The target is a PPOX class probable F420-dependent enzyme from Actinomycetes.

Target sequence: MSKPDIPSEVVELLKKPNPAVMATVRPDGAPVSVATWYLWDDGRILLNLDAGRKRLEHLRADPRVSLTVLDSDSWYRHVSLQGTVTIEPDPDLSGIDRLSRHYTDKPYPDRDRPRVNAWLDIDTYHTWG

Starting minibinder sequence: SFGGVSEANLERVRKILKMFGFNATFEETLKVAQALRDPLNDPEVDQDSIIQMTYMEMIKVRQ

Co-folded model of the target and the binder:
Amino acid sequence: MSKPDIPSEVVELLKKPNPAVMATVRPDGAPVSVATWYLWDDGRILLNLDAGRKRLEHLRADPRVSLTVLDSDSWYRHVSLQGTVTIEPDPDLSGIDRLSRHYTDKPYPDRDRPRVNAWLDIDTYHTWG
Amino acid sequence: SFGGVSEANLERVRKILKMFGFNATFEETLKVAQALRDPLNDPEVDQDSIIQMTYMEMIKVRQ
Repeated sequence: MSKPDIPSEVVELLKKPNPAVMATVRPDGAPVSVATWYLWDDGRILLNLDAGRKRLEHLRADPRVSLTVLDSDSWYRHVSLQGTVTIEPDPDLSGIDRLSRHYTDKPYPDRDRPRVNAWLDIDTYHTWG
Repeated sequence: SFGGVSEANLERVRKILKMFGFNATFEETLKVAQALRDPLNDPEVDQDSIIQMTYMEMIKVRQ
């Protein structure tokens, strides 16, 4: 399946530190969704997770993700992205700090837990507004 | 409990706001905790989600 060309106006929405919800799939097929930060990075989305959470185990078993991003400046606009993630370690917390600085201009305050990056490769998108 | 927000969840939000460097008033802290009441009580919502939603809600409270 070919990768979509994401229009520049959608990319501009994704570049803003908007609220987002990530949906993942449990081993029994049940969907779970959580609010999360994200970062657009040259055609991919950076996500970051606590390495000790069950959601990481779910993503390793089934890497499919749906990410919905809501435009905080225009509540009628949002984008839904669907694709799969690739997991890599974040041992120095640089990944979560990239997200945190994007949203807050500060490093992430929780320094005590081991983390992983999840890179979302986008397969399809839908937009409203 | 304050407006349907447990004392434990109010303290949880207060600590997170302090970690981000906010000098939040009680009223601001309560508004954030009230907005996040359901996620604060949902065991499927992890601590990172709470930290990140708390920041985003505080920005809205101060706008």

All structures here are computer models, and the effects on binding are predicted from them rather than measured.

The first design changes binder Tyr55 to Phe, and the predicted effect is negative. In the binder's third helix, tyrosine lies against target Trp37, Tyr103 and Thr104 and hydrogen-bonds to the Tyr103 backbone. Phenylalanine keeps only Thr104, and binder Gln52 loses its hydrogen bonds too, so the hydroxyl may help seat this helix.

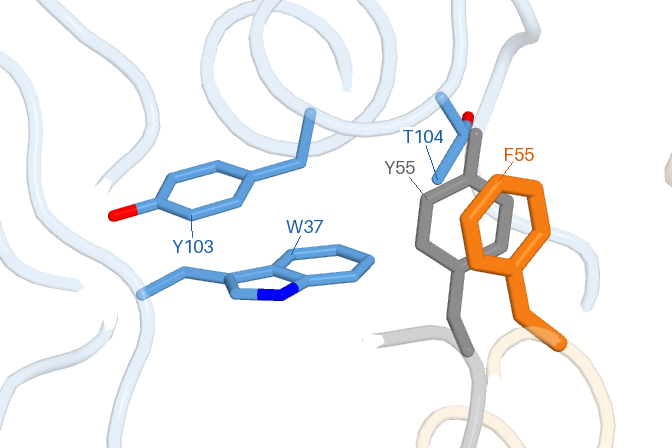
Binder Tyr55 to Phe, with the old side chain gray, the new one orange, and target Trp37, Tyr103 and Thr104 blue. Dashes in these pictures mark polar contacts in a single prediction; some don't hold up in repeat predictions, and the text doesn't count them.

Changing Phe20 to Lys, in the binder's first helix, greatly reduces predicted binding. The ring rests against target Trp37, Thr104 and Pro109, whereas the lysine variant cannot be placed reliably. A charge probably suits this largely nonpolar patch poorly.

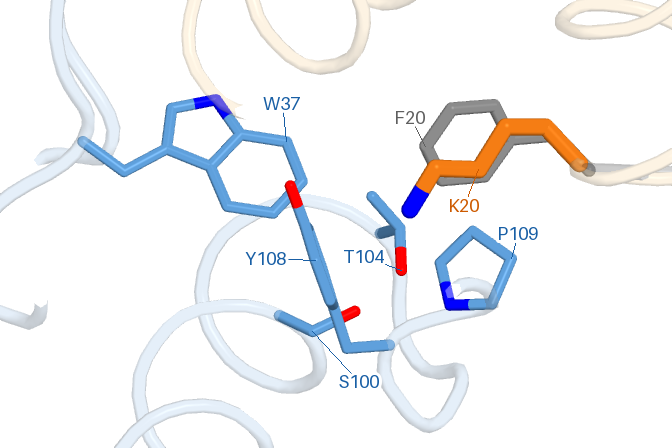
Phe20 to Lys, laid onto the earlier pose, beside target Trp37, Thr104 and Pro109.

With Asp46 to Glu, in the loop before the binder's third helix, predicted binding is improved. Aspartate merely leans on target Arg53; glutamate, one carbon longer, forms salt bridges with target Arg53 and Arg55. The extra reach seems to bring the charge into play, and this becomes the running best.

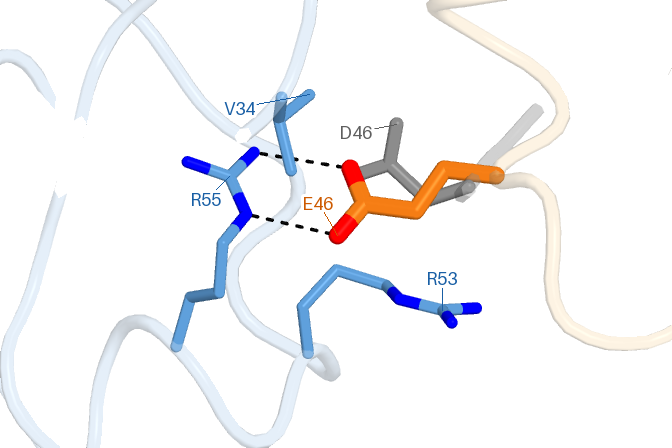
Asp46 to Glu beside target Val34, Arg53 and Arg55.

Taking binder Glu46 to Asn has a negative predicted effect. Asparagine still touches target Arg53 but, being neutral and shorter, gives up the salt bridges, which likely explains the loss.

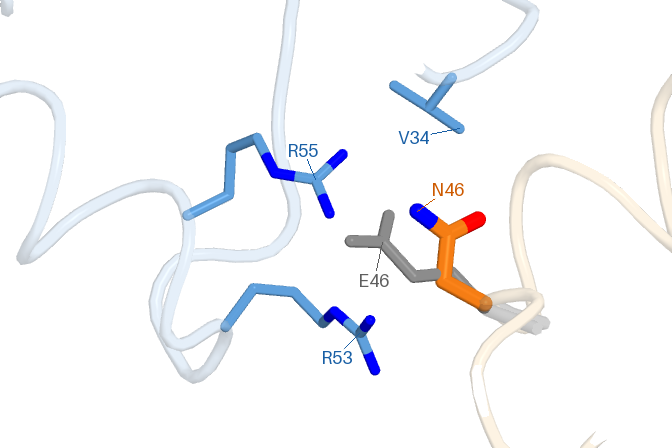
Glu46 to Asn beside target Val34, Arg53 and Arg55.

A design with Gln52 to Phe, in the binder's third helix, is predicted to bind much worse. Glutamine lies against target Trp37 and hydrogen-bonds to its backbone and to Tyr108. A bulky phenyl ring cannot supply those bonds, which may be why no dependable pose emerges.

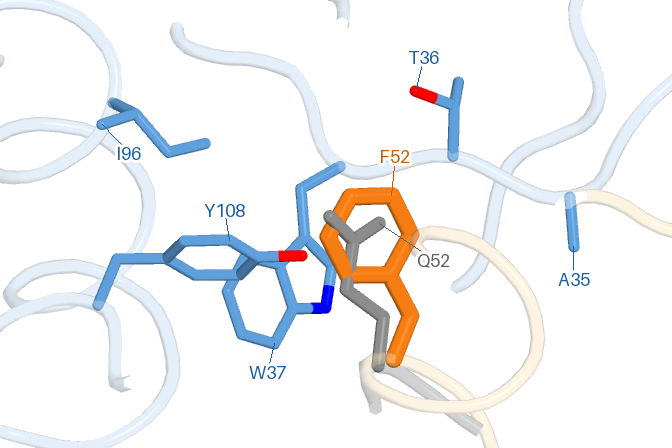
Gln52 to Phe among target Thr36, Trp37 and Tyr108.

Next, binder Phe2 to Asn, Thr29 to Ile and Gln47 to Arg come together, and predicted binding is improved. Positions 2 and 29 make no lasting target contact before or after. In the third helix, Gln47 only grazes target Asp110, while arginine forms a salt bridge with it, despite approaching the like-charged target Arg113. Binder Glu46 also gains contact with target Val34. The bridge is a plausible contributor, but no replacement is isolated, and all three enter the running best.

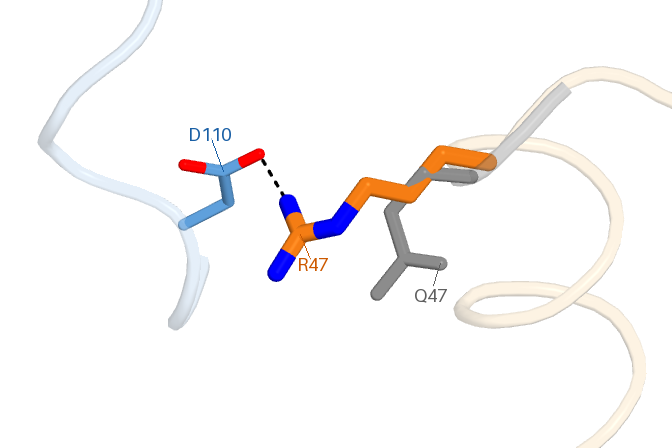
Gln47 to Arg beside target Asp110.

For binder Glu46 to Gln, the predicted effect is negative. Glutamate nestles against target Val34, Arg53 and Arg55, with a salt bridge to the last; glutamine only brushes them. The two are similar in length, so charge appears to matter as well as reach.

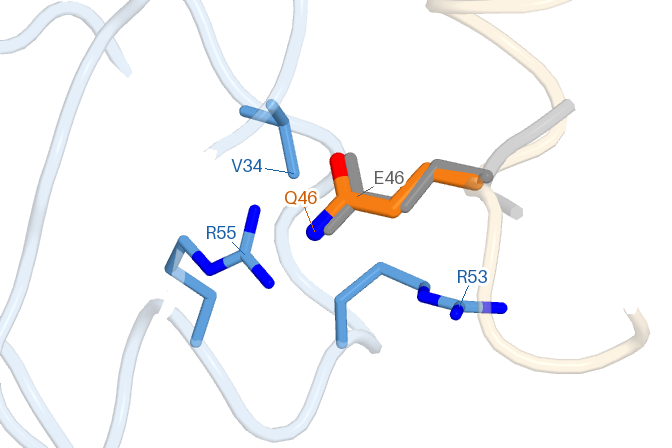
Glu46 to Gln beside target Val34, Arg53 and Arg55.

Changing Ser49 to Lys, in the binder's third helix, reduces predicted binding. Both residues hydrogen-bond to the backbone of target Ala35, so that contact does not explain it. Binder Phe20, Glu46 and Gln52 each lose an interaction, suggesting that the long, charged side chain unsettles the surrounding fit.

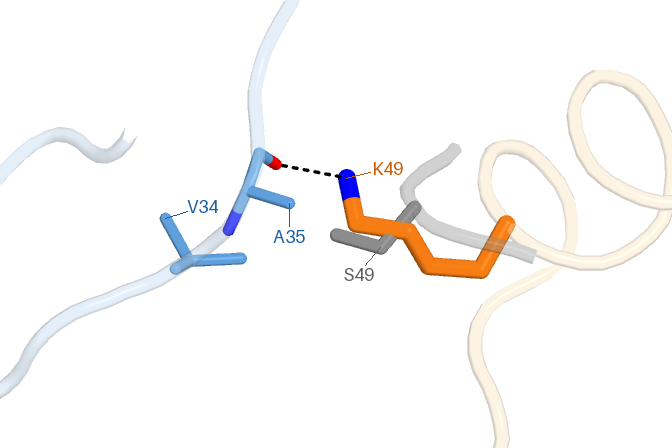
Ser49 to Lys beside target Val34 and Ala35.

With binder Gln52 to Val, the design is predicted to bind far worse. Valine still touches target Trp37 but loses both the bond to its backbone and all contact with Tyr108. Small and large nonpolar side chains fare similarly here, which points to the importance of the amide.

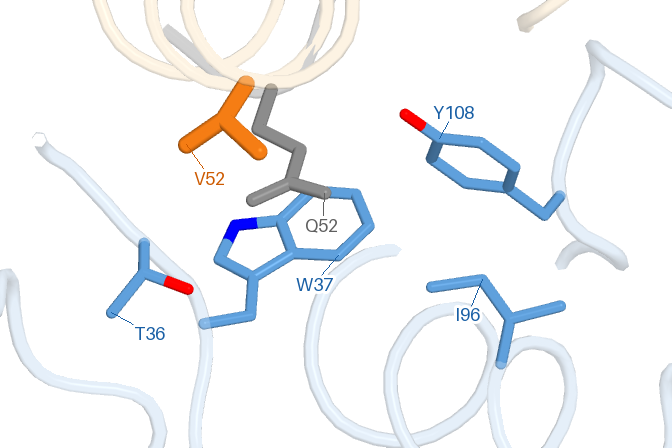
Gln52 to Val among target Thr36, Trp37 and Tyr108.

Met56 to His, further along that binder helix, leaves predicted binding essentially unchanged. Methionine sits against target Pro19 and Tyr103; histidine instead hydrogen-bonds to Trp37, while binder Ser49 and Gln52 lose their bonds to the target backbone. Gains and losses may roughly cancel, and the running best keeps methionine.

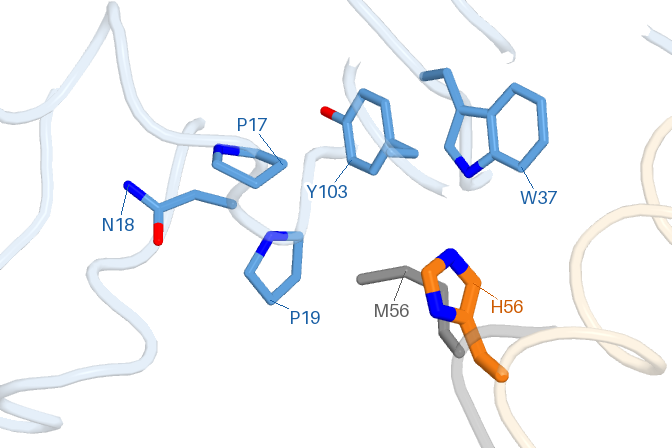
Met56 to His near target Pro19, Trp37 and Tyr103.

The predicted effect of Ile51 to Met, also in the binder's third helix, is positive. Isoleucine touches target Tyr108, and methionine keeps that contact while extending to Asp110. A longer, flexible side chain seems to follow this target loop more closely, and Met51 joins the running best.

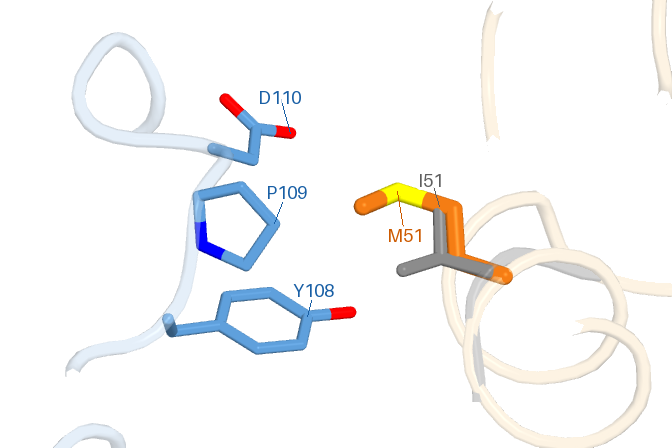
Ile51 to Met beside target Tyr108, Pro109 and Asp110.

With binder Asp48 to Asn, predicted binding is sharply reduced. Near the start of the third helix, aspartate hydrogen-bonds to target Tyr108 and forms a salt bridge with Arg115, although it sits close to the target's acidic Asp110. Asparagine hydrogen-bonds to both partners but has no charge. The salt bridge is apparently worth more than relief from the nearby repulsion.

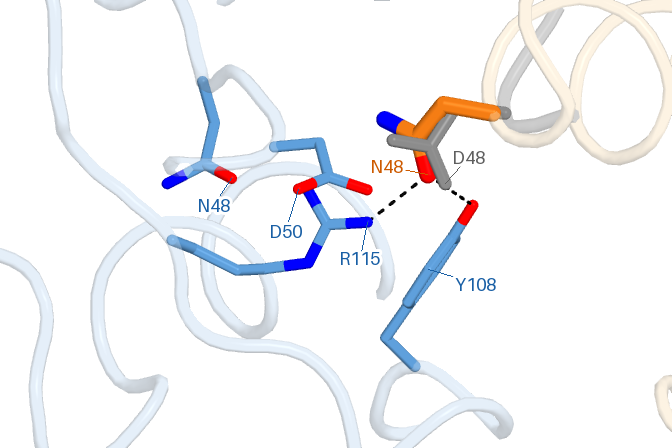
Binder Asp48 to Asn among target Asp50, Tyr108 and Arg115.

Combining binder Arg47 to Gln, Met51 to Gln and Gln52 to Met has a strongly negative predicted effect. Position 47 loses its salt bridge to target Asp110, and Gln51 hydrogen-bonds to Tyr108 and Asp110 where methionine simply lay against them. Met52 touches target Thr36, Trp37 and Tyr108 without glutamine's hydrogen bonds, and the binder shifts position. This fits the earlier results at position 52, though the replacements cannot be separated.

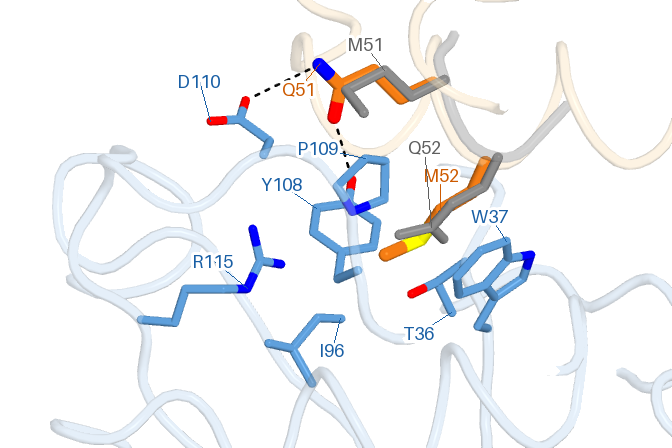
Gln52 to Met and Met51 to Gln near target Trp37, Tyr108 and Asp110.

A design carrying binder Glu46 to Asp, Tyr55 to Arg and Met56 to Gln is predicted to bind much worse. It shortens the acid that reaches target Arg55 and puts strongly polar side chains in place of two that cover target Tyr103. The resulting pose is too uncertain to read contacts from, and any of the three could contribute.

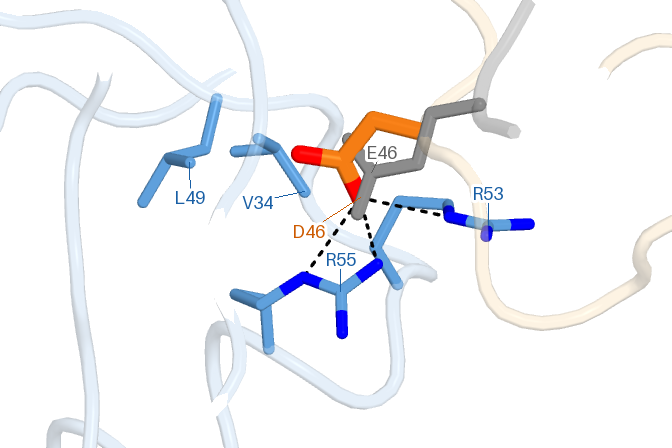
Glu46 to Asp beside target Val34, Arg53 and Arg55.

When binder Glu46 to Asp, Arg47 to Gln and Met51 to Arg are combined, predicted binding is greatly reduced. Arg51 hydrogen-bonds to target Tyr108 and takes over the salt bridge to Asp110. However, Asp46 and Gln47 only skim target Arg53, the bridge to target Arg55 is gone, and binder Gln52 loses its bond to Tyr108. The new pairing seems not to make up for these losses, though Arg51 is not tested alone.

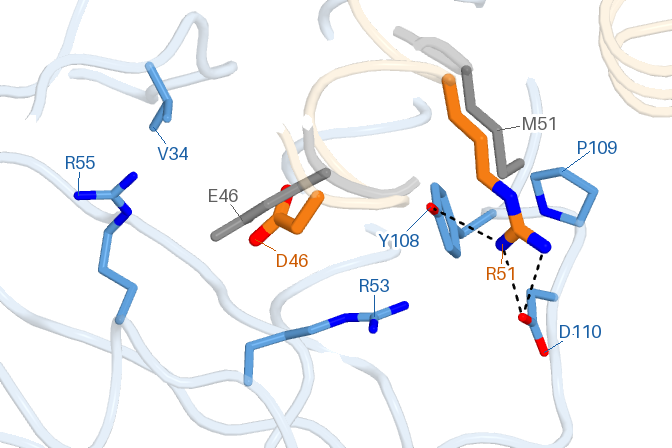
Met51 to Arg and Glu46 to Asp, with target Arg53, Arg55, Tyr108 and Asp110.

For binder Phe20 to Leu, Glu46 to Arg and Asp48 to Glu together, the predicted effect is strongly negative. These remove the ring beside target Trp37, put a positive charge where glutamate faced target Arg53 and Arg55, and lengthen the acid paired with Arg115. Charge repulsion is a reasonable suspect, but with no trustworthy pose and three replacements, the cause stays open.

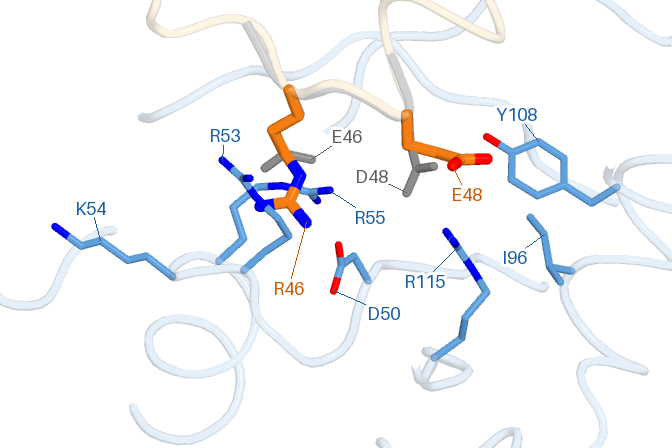
Asp48 to Glu and Glu46 to Arg, laid onto the earlier pose, near target Arg53, Arg55 and Arg115.

Changing binder Tyr55 to Leu gives a design predicted to bind far worse. Leucine keeps target Trp37 and Thr104 but loses Tyr103, while binder Phe20 trades Thr104 for Tyr108. Phenylalanine also loses Tyr103, so spanning this patch seems to take tyrosine's full length.

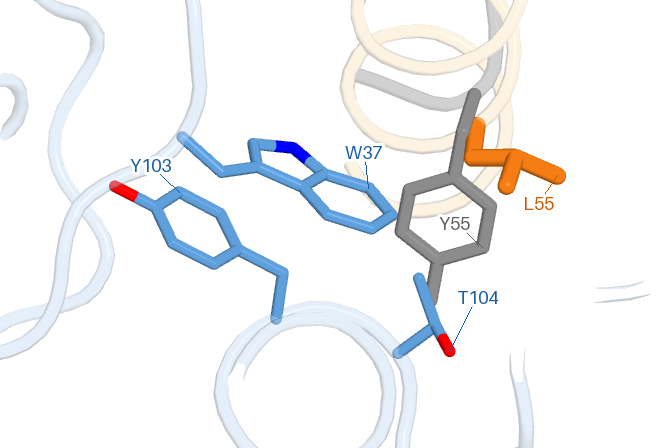
Tyr55 to Leu beside target Trp37, Tyr103 and Thr104.

The best design overall carries Phe2 to Asn, Thr29 to Ile, Asp46 to Glu, Gln47 to Arg and Ile51 to Met. It has a confidently modelled interface and is predicted to bind far better than the starting minibinder.

Its sequence: SNGGVSEANLERVRKILKMFGFNATFEEILKVAQALRDPLNDPEVERDSIMQMTYMEMIKVRQ

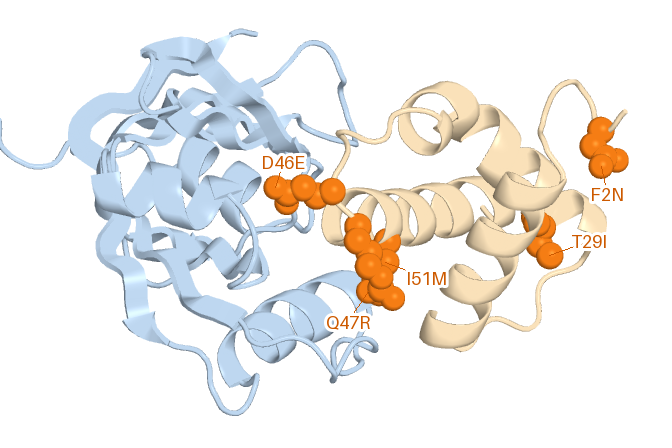
The final complex, with the target pale blue, the binder pale orange, and side chains that differ from the start as orange spheres.

Against this target, the predictions favor a third helix and preceding loop that match charges at the right distance. Binder position 46 wants glutamate, long enough to reach target Arg55, and position 48 wants a negative charge, here aspartate, facing Arg115. Arginine at 47 pairs with target Asp110, though its benefit is seen only alongside other replacements. Position 52 favors glutamine, whose amide links the target's Trp37 backbone and Tyr108.

Around these polar contacts, the models favor phenylalanine at binder position 20 and tyrosine at 55 over target Trp37 and Thr104, methionine at 51 along Tyr108 and Asp110, and a small serine at 49. Position 56 accepts methionine or histidine. They argue against neutralizing either acid, shortening the one at 46, putting a nonpolar side chain at 52, trimming the tyrosine at 55, or placing lysine at 20 or 49.